# Fitting a minibinder to a 2H phosphoesterase domain

A tyrosine stands out on the helix at the centre of this site, offering a ring to pack against and a hydroxyl for hydrogen bonding among neighbours rich in isoleucine. It belongs to the target, a Swiss Army Knife 2H phosphoesterase domain-containing protein from Gammaproteobacteria.

Target sequence: MRTTDRIGCEYAIITASLHLAQNGKLMISDNNLVYLNIDDEYIHRLFPLLQNQQIKKPDYFTDEKPVGAHITAIYPEENRKIRKEELDQEHVFTVKDIVTAEIDTKTYYAILVDSSSLLQLRRRHGLSDMLCFKGYSIGFHITIGIMLNHNGPKNLDN

Starting minibinder, 63 residues: KMVLTEEQFDRIFRALTRLLDRADGNPEAAKHGVESLEIAGEVLSDKDYEDLIERVMRRLAQQ

A model of the two together, with the target as the first chain:
């Protein structure tokens, strides 16, 4: 994070912590992504605060990928069939911090979150406490921005 | 009114202090600092807001 990015990030942490709803409804996409559907304002309000023209808004609002703002609970490659009674259930989460992660050709700007109920959902399905995505162990998070890097660090898609 | 855990308080304290420390040379930091104080005053319990302001002002006075 550069100095300008840090100013926006500090305000984003305050806004997310004090002003945005910290709950959502569990859903499943056509591609078997199990996710917590959250307030789209997490992206719409916080993405502009990153103030870097190279950072792009996540592509979650198109007809092909209409997930919106979300917290992934189970990635498709974790290969678990979600129990039907889990869907449409409300979960709460707590905003922790804003981080960056360089994965393959992308840098992800994300808000780390904790959620004991999402953690228990994973445990009920025999999954580890950390998400497994393309062999990487990652925590619950809200992606608010993505920057393309030329020199290919590891890739995080959701 | 919202009551903060110790960890949440520390996070907000650090963020607000960094914004206000930068305010005297950065109009964006000043704007965000003022907006953050307004949000905190609207949302936090009176105790947490007063504690936050006292701690921020003490830290800035030491710089």
């Amino acid at each position: 994070m550069r100095t300008t990015d840090r100013i926006g990030c500090e305000y984003a942490i305050i806004t997310a912590s004090l002003h945005l709803a910290q709950n959502g409804k569990l859903m499943i996409s056509d591609n078997n992504l199990v996710y917590l559907n959250i307030d789209d304002e997490y992206i719409h309000r916080l993405f502009p605060l990153l103030q870097n023209q190279q950072i792009k808004k996540p592509d979650y609002f198109t007809d092909e990928k209409p997930v919106g703002a979300h917290i992934t609970a189970i990635y498709p490659e974790e290969n678990r069939k979600i129990r039907k009674e889990e869907l449409d259930q409300e979960h709460v989460f707590t905003v922790k911090d804003i981080v960056t992660a360089e994965i393959d050709t992308k840098t992800y700007y994300a808000i780390l979150v904790d959620s004991s109920s999402l953690l228990q959902l994973r445990r009920r399905h025999g999954l580890s406490d950390m998400l497994c995505f393309k062999g990487y162990s990652i925590g619950f998070h809200i992606t608010i921005g993505i920057m393309l890097n030329h020199n290919g660090p590891k890739n995080l898609d959701n | 009114k919202m009551v903060l855990t110790e960890e949440q308080f520390d996070r907000i304290f650090r963020a607000l202090t960094r914004l206000l420390d930068r305010a005297d040379g950065n109009p964006e930091a000043a704007k965000h600092g003022v907006e953050s104080l307004e949000i905190a005053g609207e949302v936090l319990s009176d105790k947490d807001y007063e504690d936050l302001i006292e701690r921020v002002m003490r830290r800035l006075a030491q710089q």

The binder lays two helices against target I7, E10, Y11, I14 and L18, and reaches target K96 on a nearby strand. Every structure and binding outcome here is computed, not measured. At each step, a script mutates the incumbent, the best design so far.

## Step 1: I12M

What happens when a branched isoleucine in the binder's first helix becomes a flexible methionine?

Prediction: I12M is predicted to bind worse. Methionine keeps the contacts with target S17 and L18 and adds I13 and I14, while binder V43 gains target L18. However, binder A15 and L19 lose target E10, and L19 also loses target I7. The local gain seems to cost packing farther along the helix.

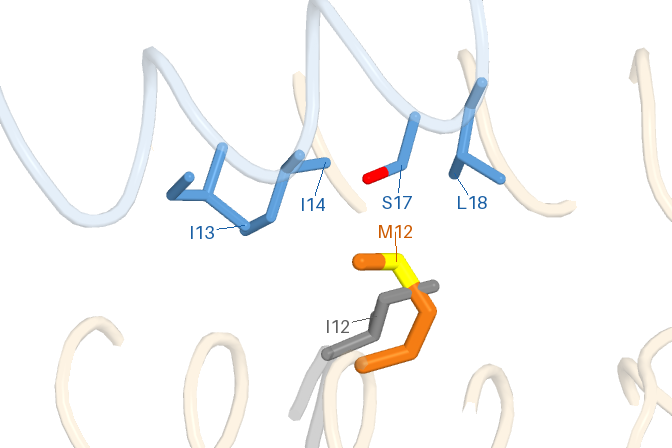
I12M beside target I13, I14, S17 and L18, with the old side chain gray, the new one orange and target residues blue. Each close-up shows one of several predicted models, with close polar atoms joined by dashes; the text goes by what most predictions agree on, which may be fewer bonds.

## Step 2: L16F

How does an aromatic ring compare with leucine one turn along?

Prediction: Worse binding is expected for L16F. Either side chain rests on target I14, but binder E7 loses its salt bridge to target K96, and binder L19 leaves target I7 and E10. The extra bulk may shift the helix without finding a new partner.

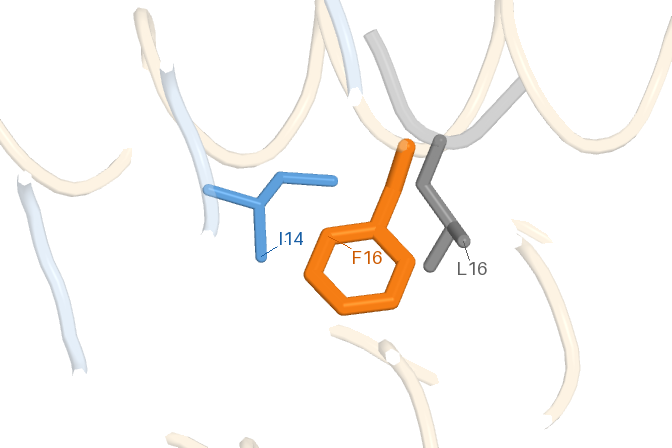
L16F next to target I14.

## Step 3: A15D and A40S

Suppose an alanine in each helix turns polar: what follows?

Prediction: The pair is predicted to bind far worse, with no reliable placement on the target. In the incumbent, A15 sits against target E10 and I14, while A40 grazes target L18. Aspartate would put a negative charge beside a glutamate and a hydrophobic side chain, a plausible problem, though the serine may contribute.

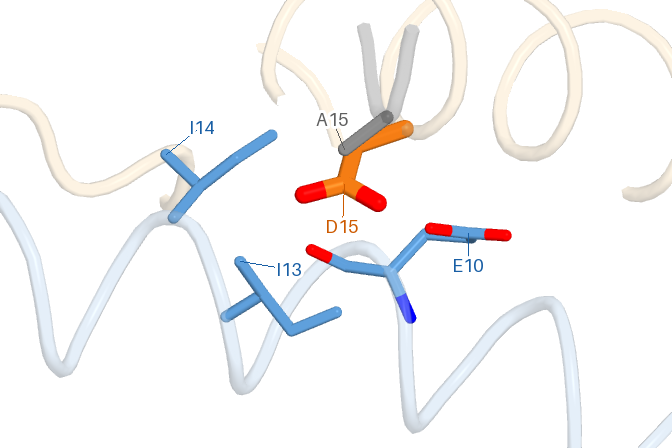
A15D overlaid on the earlier design's pose, with target E10, I13 and I14.

## Step 4: A29I and I39V

What if one side chain in the second helix grows while another shrinks?

Prediction: Modelled binding is much worse. Binder position 29 still meets target I7, and position 39 still meets target L18 and H19. The loss appears at binder L19, which parts from target I7 and Y11. Either mutation could be altering how the helices sit.

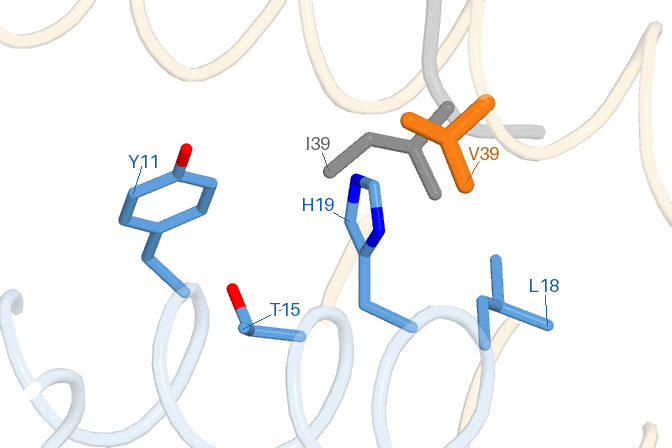
I39V among target Y11, T15, L18 and H19.

## Step 5: E7D and L19Q

How does the first helix respond to a shorter acid and an amide?

Prediction: This variant is expected to bind far worse, and its pose is uncertain. Binder E7 normally pairs with target K96, and binder L19 covers target I7, E10 and Y11. Aspartate may fall short of the lysine, and glutamine may suit that largely nonpolar contact poorly. The two effects cannot be separated here.

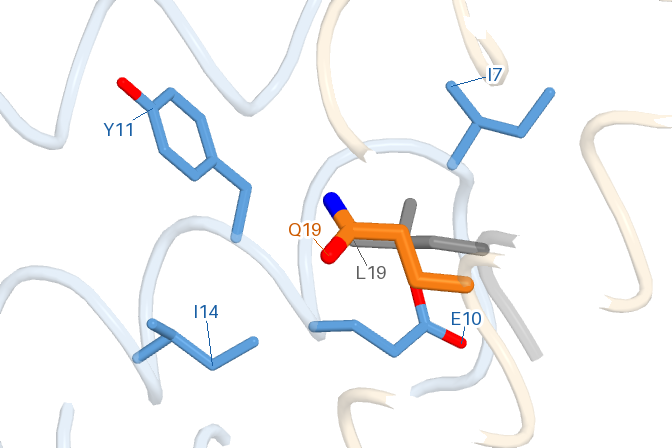
L19Q with target I7, E10, Y11 and I14.

## Step 6: L44P

What does proline do in the loop after the second helix?

Prediction: L44P makes predicted binding far worse, leaving no dependable model of the complex. The leucine only brushes target L18, so that contact explains little. Proline restricts the backbone and lacks an amide hydrogen, which could disturb the binder's fold.

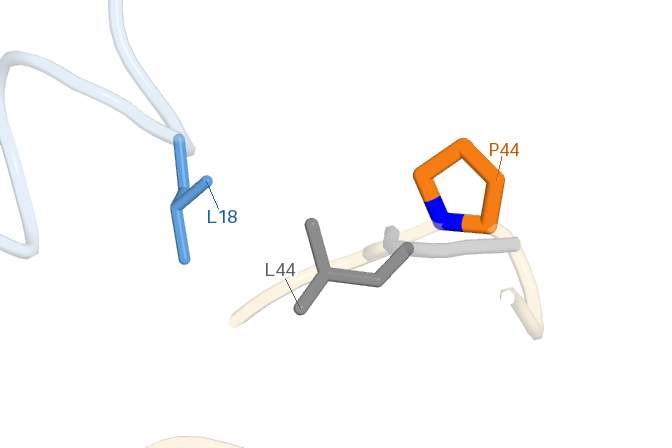
L44P overlaid on the earlier design's pose, near target L18.

## Step 7: I12Y and V43L

What comes of enlarging a side chain on each helix?

Prediction: Much worse binding is computed, and the new contacts cannot be assigned. In the incumbent, I12 lies against target S17 and L18, with V43 at the edge of that same leucine. Tyrosine may crowd this spot, although V43L could share the responsibility.

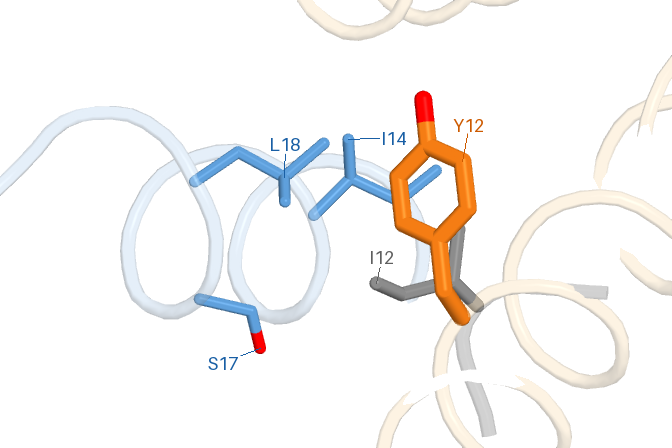
I12Y overlaid on the earlier design's pose, with target I14, S17 and L18.

## Step 8: R18Q and S36F

What if the first helix gives up a charge and the second acquires a ring?

Prediction: The design is predicted to bind far worse and finds no convincing pose. Glutamine cannot reproduce the salt bridge from binder R18 to target E10. Binder S36 already touches target I14, so a phenylalanine there may also hold the surfaces apart.

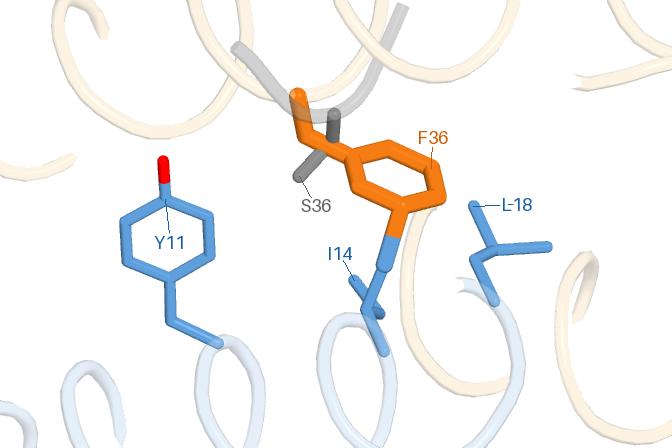
S36F facing target Y11, I14 and L18.

## Step 9: H32I

How does isoleucine fare in place of the second helix's histidine?

Prediction: H32I is modelled as binding far worse. It retains target Y11 and adds I7, and binder R11 and V43 gain packing too. Yet the salt bridge from binder E7 to target K96 disappears, as does the contact of binder A15 with target E10. A flat histidine may seat against the tyrosine better than a branched side chain.

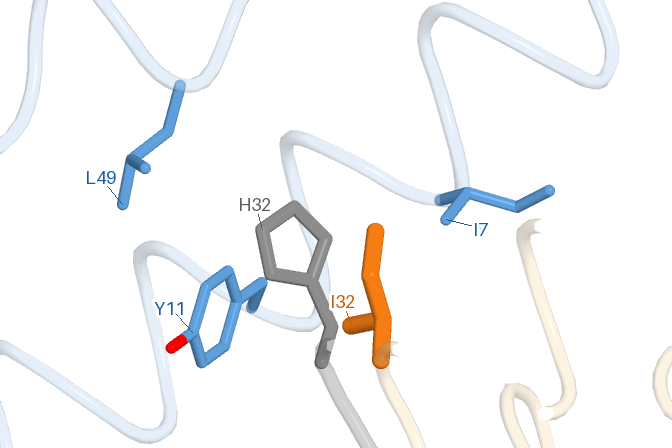
H32I near target I7, Y11 and L49.

## Step 10: E28Y and A40F

What do two new aromatic residues bring to the second helix?

Prediction: Together they are expected to bind much worse, with no trustworthy bound arrangement. The original E28 hydrogen-bonds to target Q51, and A40 lies just within reach of target L18. Disrupting the polar contact or overfilling the alanine's space could each matter.

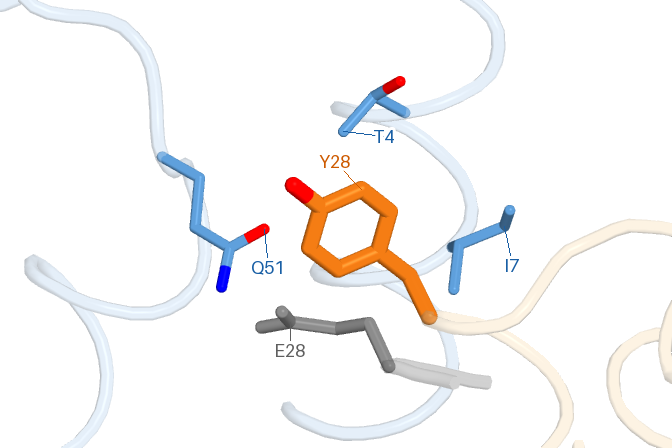
E28Y with target T4, I7 and Q51.

## Step 11: L37V

Does trimming a second-helix leucine to valine make a difference?

Prediction: Computed binding is far worse, and the pose is unresolved. Binder L37 has no persistent target contact, so the interface offers no direct explanation. Valine is shorter and less suited to helices, and may weaken the binder's own packing.

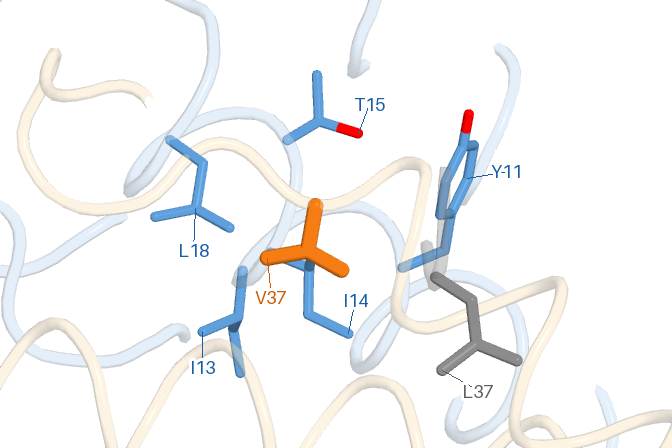
L37V overlaid on the earlier design's pose, with target Y11, I13, I14, T15 and L18.

## Step 12: M2K and L20F

What follows from lysine in the opening loop and phenylalanine in the first helix?

Prediction: This pair is predicted to bind far better, and it replaces the starting design as the incumbent. Binder M2 only skims target S17, L18 and Q22, whereas K2 settles against L18. Binder E7 and Q8 gain packing with target K96 and T94, respectively. Binder R11 leaves the like-charged target K96, giving up a backbone hydrogen bond, and forms a salt bridge with target E10.

Neither leucine nor phenylalanine at binder position 20 steadily touches the target, so any effect there probably passes through the fold. Neither mutation can be credited alone.

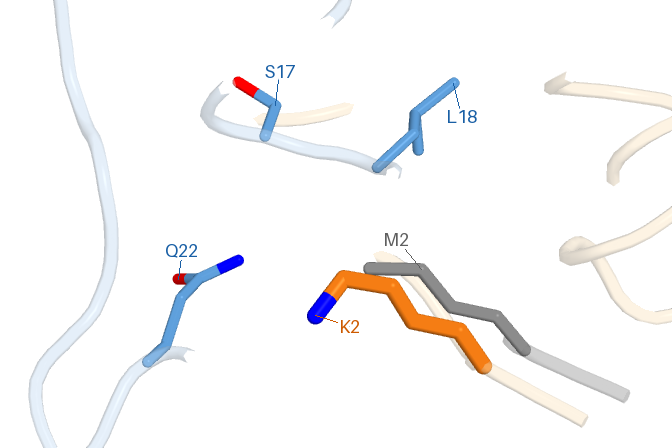
M2K beside target S17, L18 and Q22.

## Step 13: H32I

How does H32I behave in a binder carrying K2 and F20?

Prediction: Once more, it is expected to bind far worse. Contact with target Y11 survives, but binder Q8 loses target T94 and binder N26 loses target I7. Binder R11 swings from target E10 back to K96. The same outcome in two backgrounds strengthens the case that histidine helps position the binder.

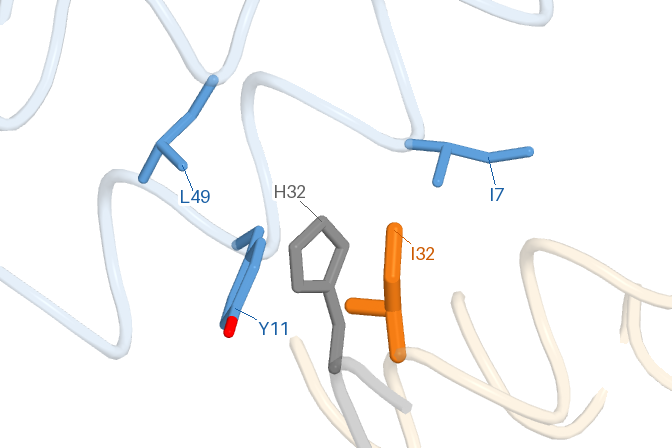
H32I alongside target I7, Y11 and L49.

## Step 14: G25T

What happens when the glycine ending the first helix becomes threonine?

Prediction: G25T gives worse predicted binding. Neither residue holds a target contact, yet binder R11 leaves target E10 and D97 for K96, and binder R18 approaches the positive target R6. Glycine permits backbone angles that threonine resists, so an altered turn may be responsible.

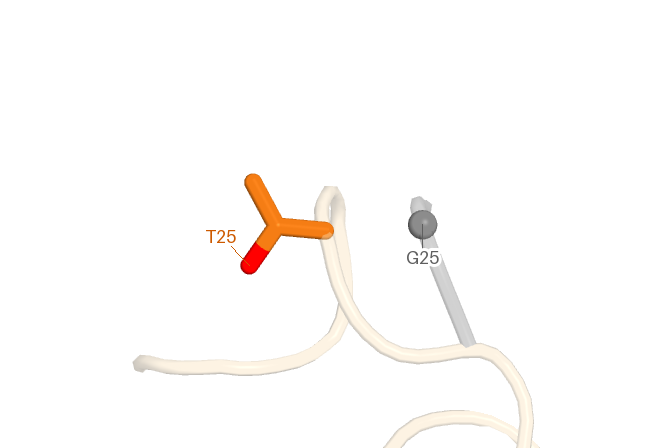
G25T, with no target residue close enough to be drawn.

## Step 15: R11V

What is the effect of exchanging a long, charged arginine in the first helix for a small valine?

Prediction: R11V is predicted to bind better, and it joins M2K and L20F in the incumbent. Arginine's salt bridges to target E10 and D97 give way to valine's packing against target V95 and K96. Binder A15 gains target I13, and binder E7 takes over from Q8 at target T94, although binder R18 nears target R6. A compact fit against the strand may be worth more than salt bridges that compete with water and restrain a flexible side chain.

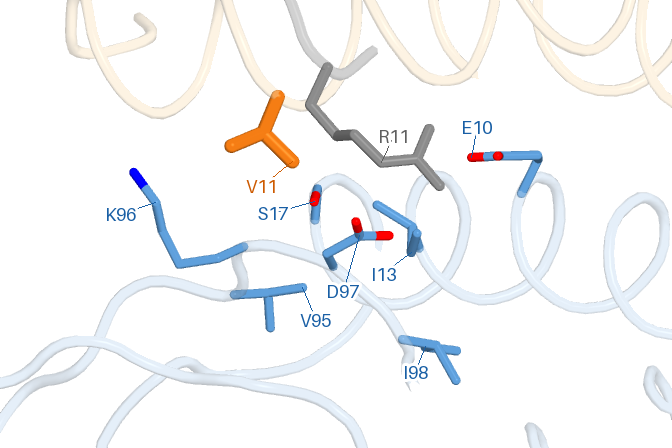
R11V among target E10, I13, V95, K96 and D97.

## Step 16: I12V and I39M

Suppose one isoleucine shortens and another becomes methionine: where does the balance fall?

Prediction: Modelled binding is about the same, and the incumbent stays. Binder V12 loosens the contact with target S17 and L18, while M39 keeps target Y11, L18 and H19 and adds T15. Binder E28 loses its hydrogen bond to target Q51. Gains and losses may cancel, or each may be small.

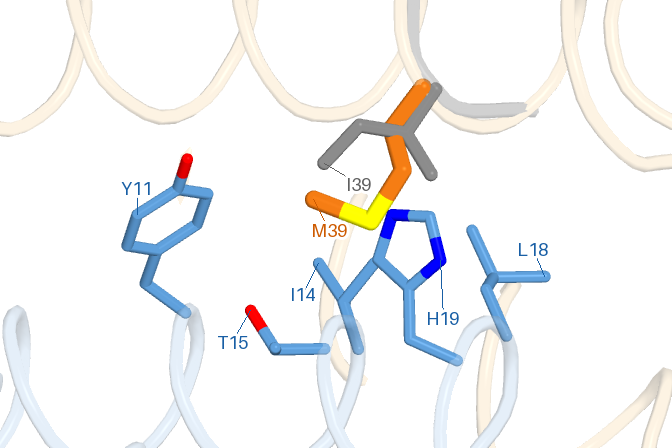
I39M with target Y11, I14, T15, L18 and H19.

## Step 17: V34M

What does a longer hydrophobic side chain do midway along the second helix?

Prediction: Expected binding is essentially unchanged, so V34M is not kept. Neither side chain consistently reaches the target. The bond from binder E28 to target Q51 vanishes again, suggesting that it contributes little.

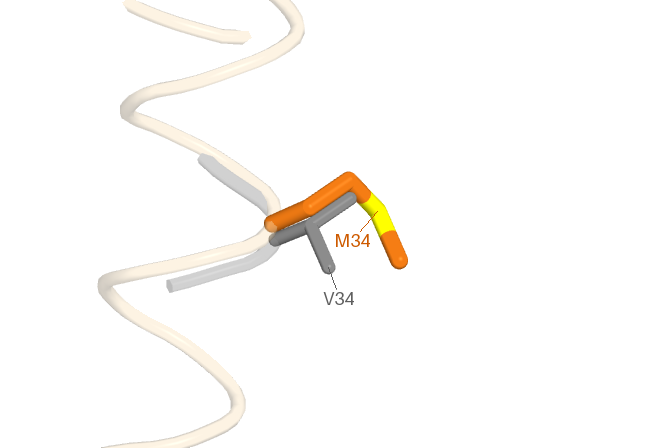
V34M, with no target residue near enough to show.

## Step 18: L19N and S36F

How does a small amide in the first helix combine with a ring in the second?

Prediction: The combination is computed to bind far worse. Binder F36 extends serine's contact with target I14 to E10 and Y11, and binder R22 gains a salt bridge to target E10. But N19 loses target I7 and scarcely reaches E10, while binder N26 and E35 lose packing with target I7 and Y11, respectively. The ring's new contacts apparently cannot replace the lost ones, and its bulk may help displace them.

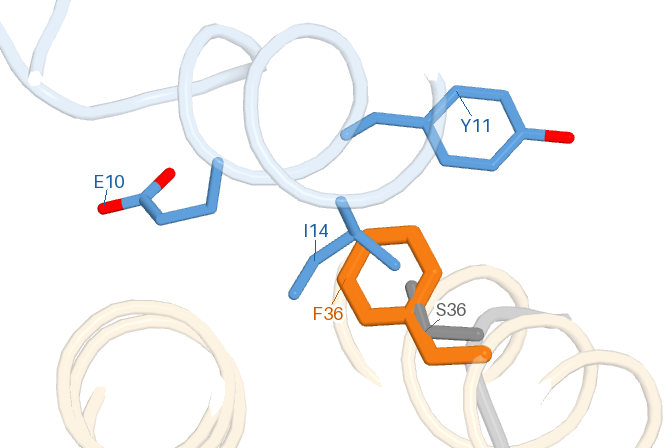
S36F beside target E10, Y11 and I14.

## Step 19: R18K and L19M

What if two first-helix neighbours change shape while keeping their chemical class?

Prediction: Much worse binding is predicted. Binder K18 still touches target E10 and is clear of R6, but lacks arginine's salt bridges to E10 and D97. Binder M19 trades target I7 for Y11. Despite new packing by binder I12 and H32, binder V11 loses target V95 and binder N26 loses target I7. Side-chain geometry seems to matter at one or both mutated positions.

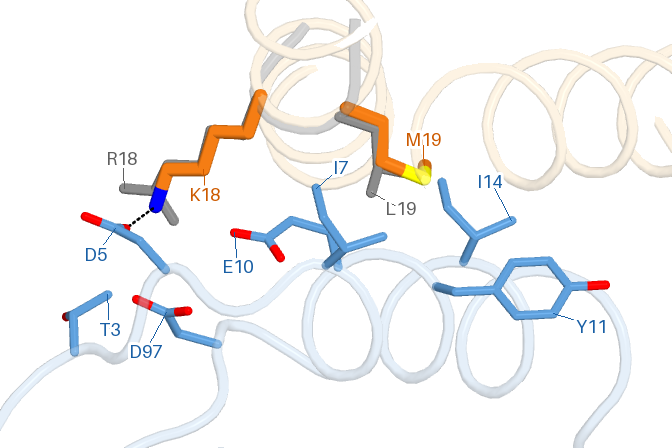
R18K and L19M with target I7, E10, Y11, I14 and D97.

## The design carrying M2K, R11V and L20F

The overall best is the incumbent from step 15, which is predicted to bind far better than the start and has a confidently modelled interface.

Final sequence: KKVLTEEQFDVIFRALTRLFDRADGNPEAAKHGVESLEIAGEVLSDKDYEDLIERVMRRLAQQ

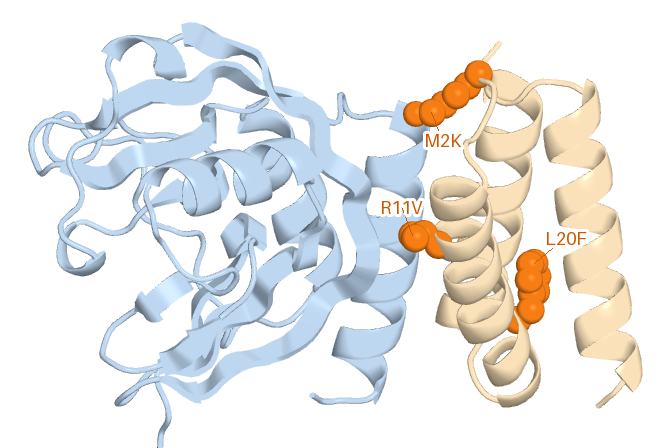
The whole final complex, with the target pale blue, the binder pale orange and the side chains changed by M2K, R11V and L20F as orange spheres.

## What does this target want from a binder?

The predictions favor modestly sized, mostly nonpolar side chains along the target helix. Binder I12, A15, L16 and L19 cover the stretch from target I7 to L18. From the second helix, small S36 meets target I14, I39 meets target L18 and H19, and H32 and E35 offer target Y11 a flat ring and a hydrogen bond. Single mutations support keeping I12, L16 and especially H32, while the evidence for A15, R18, L19 and S36 comes only from pairs.

Toward the target's strand, the predictions favor a compact valine at binder position 11, flanked by complementary charges: binder E7 for target K96, binder R14 for target D97, and binder R18 for target E10 and D97. Binder K2 and F20 are favored together.

They disfavor added aromatic bulk in the contact face, and the variants with polar residues at binder positions 15 or 19. They also argue for retaining binder G25, L37 and L44, which probably help the binder hold the shape that fits this site.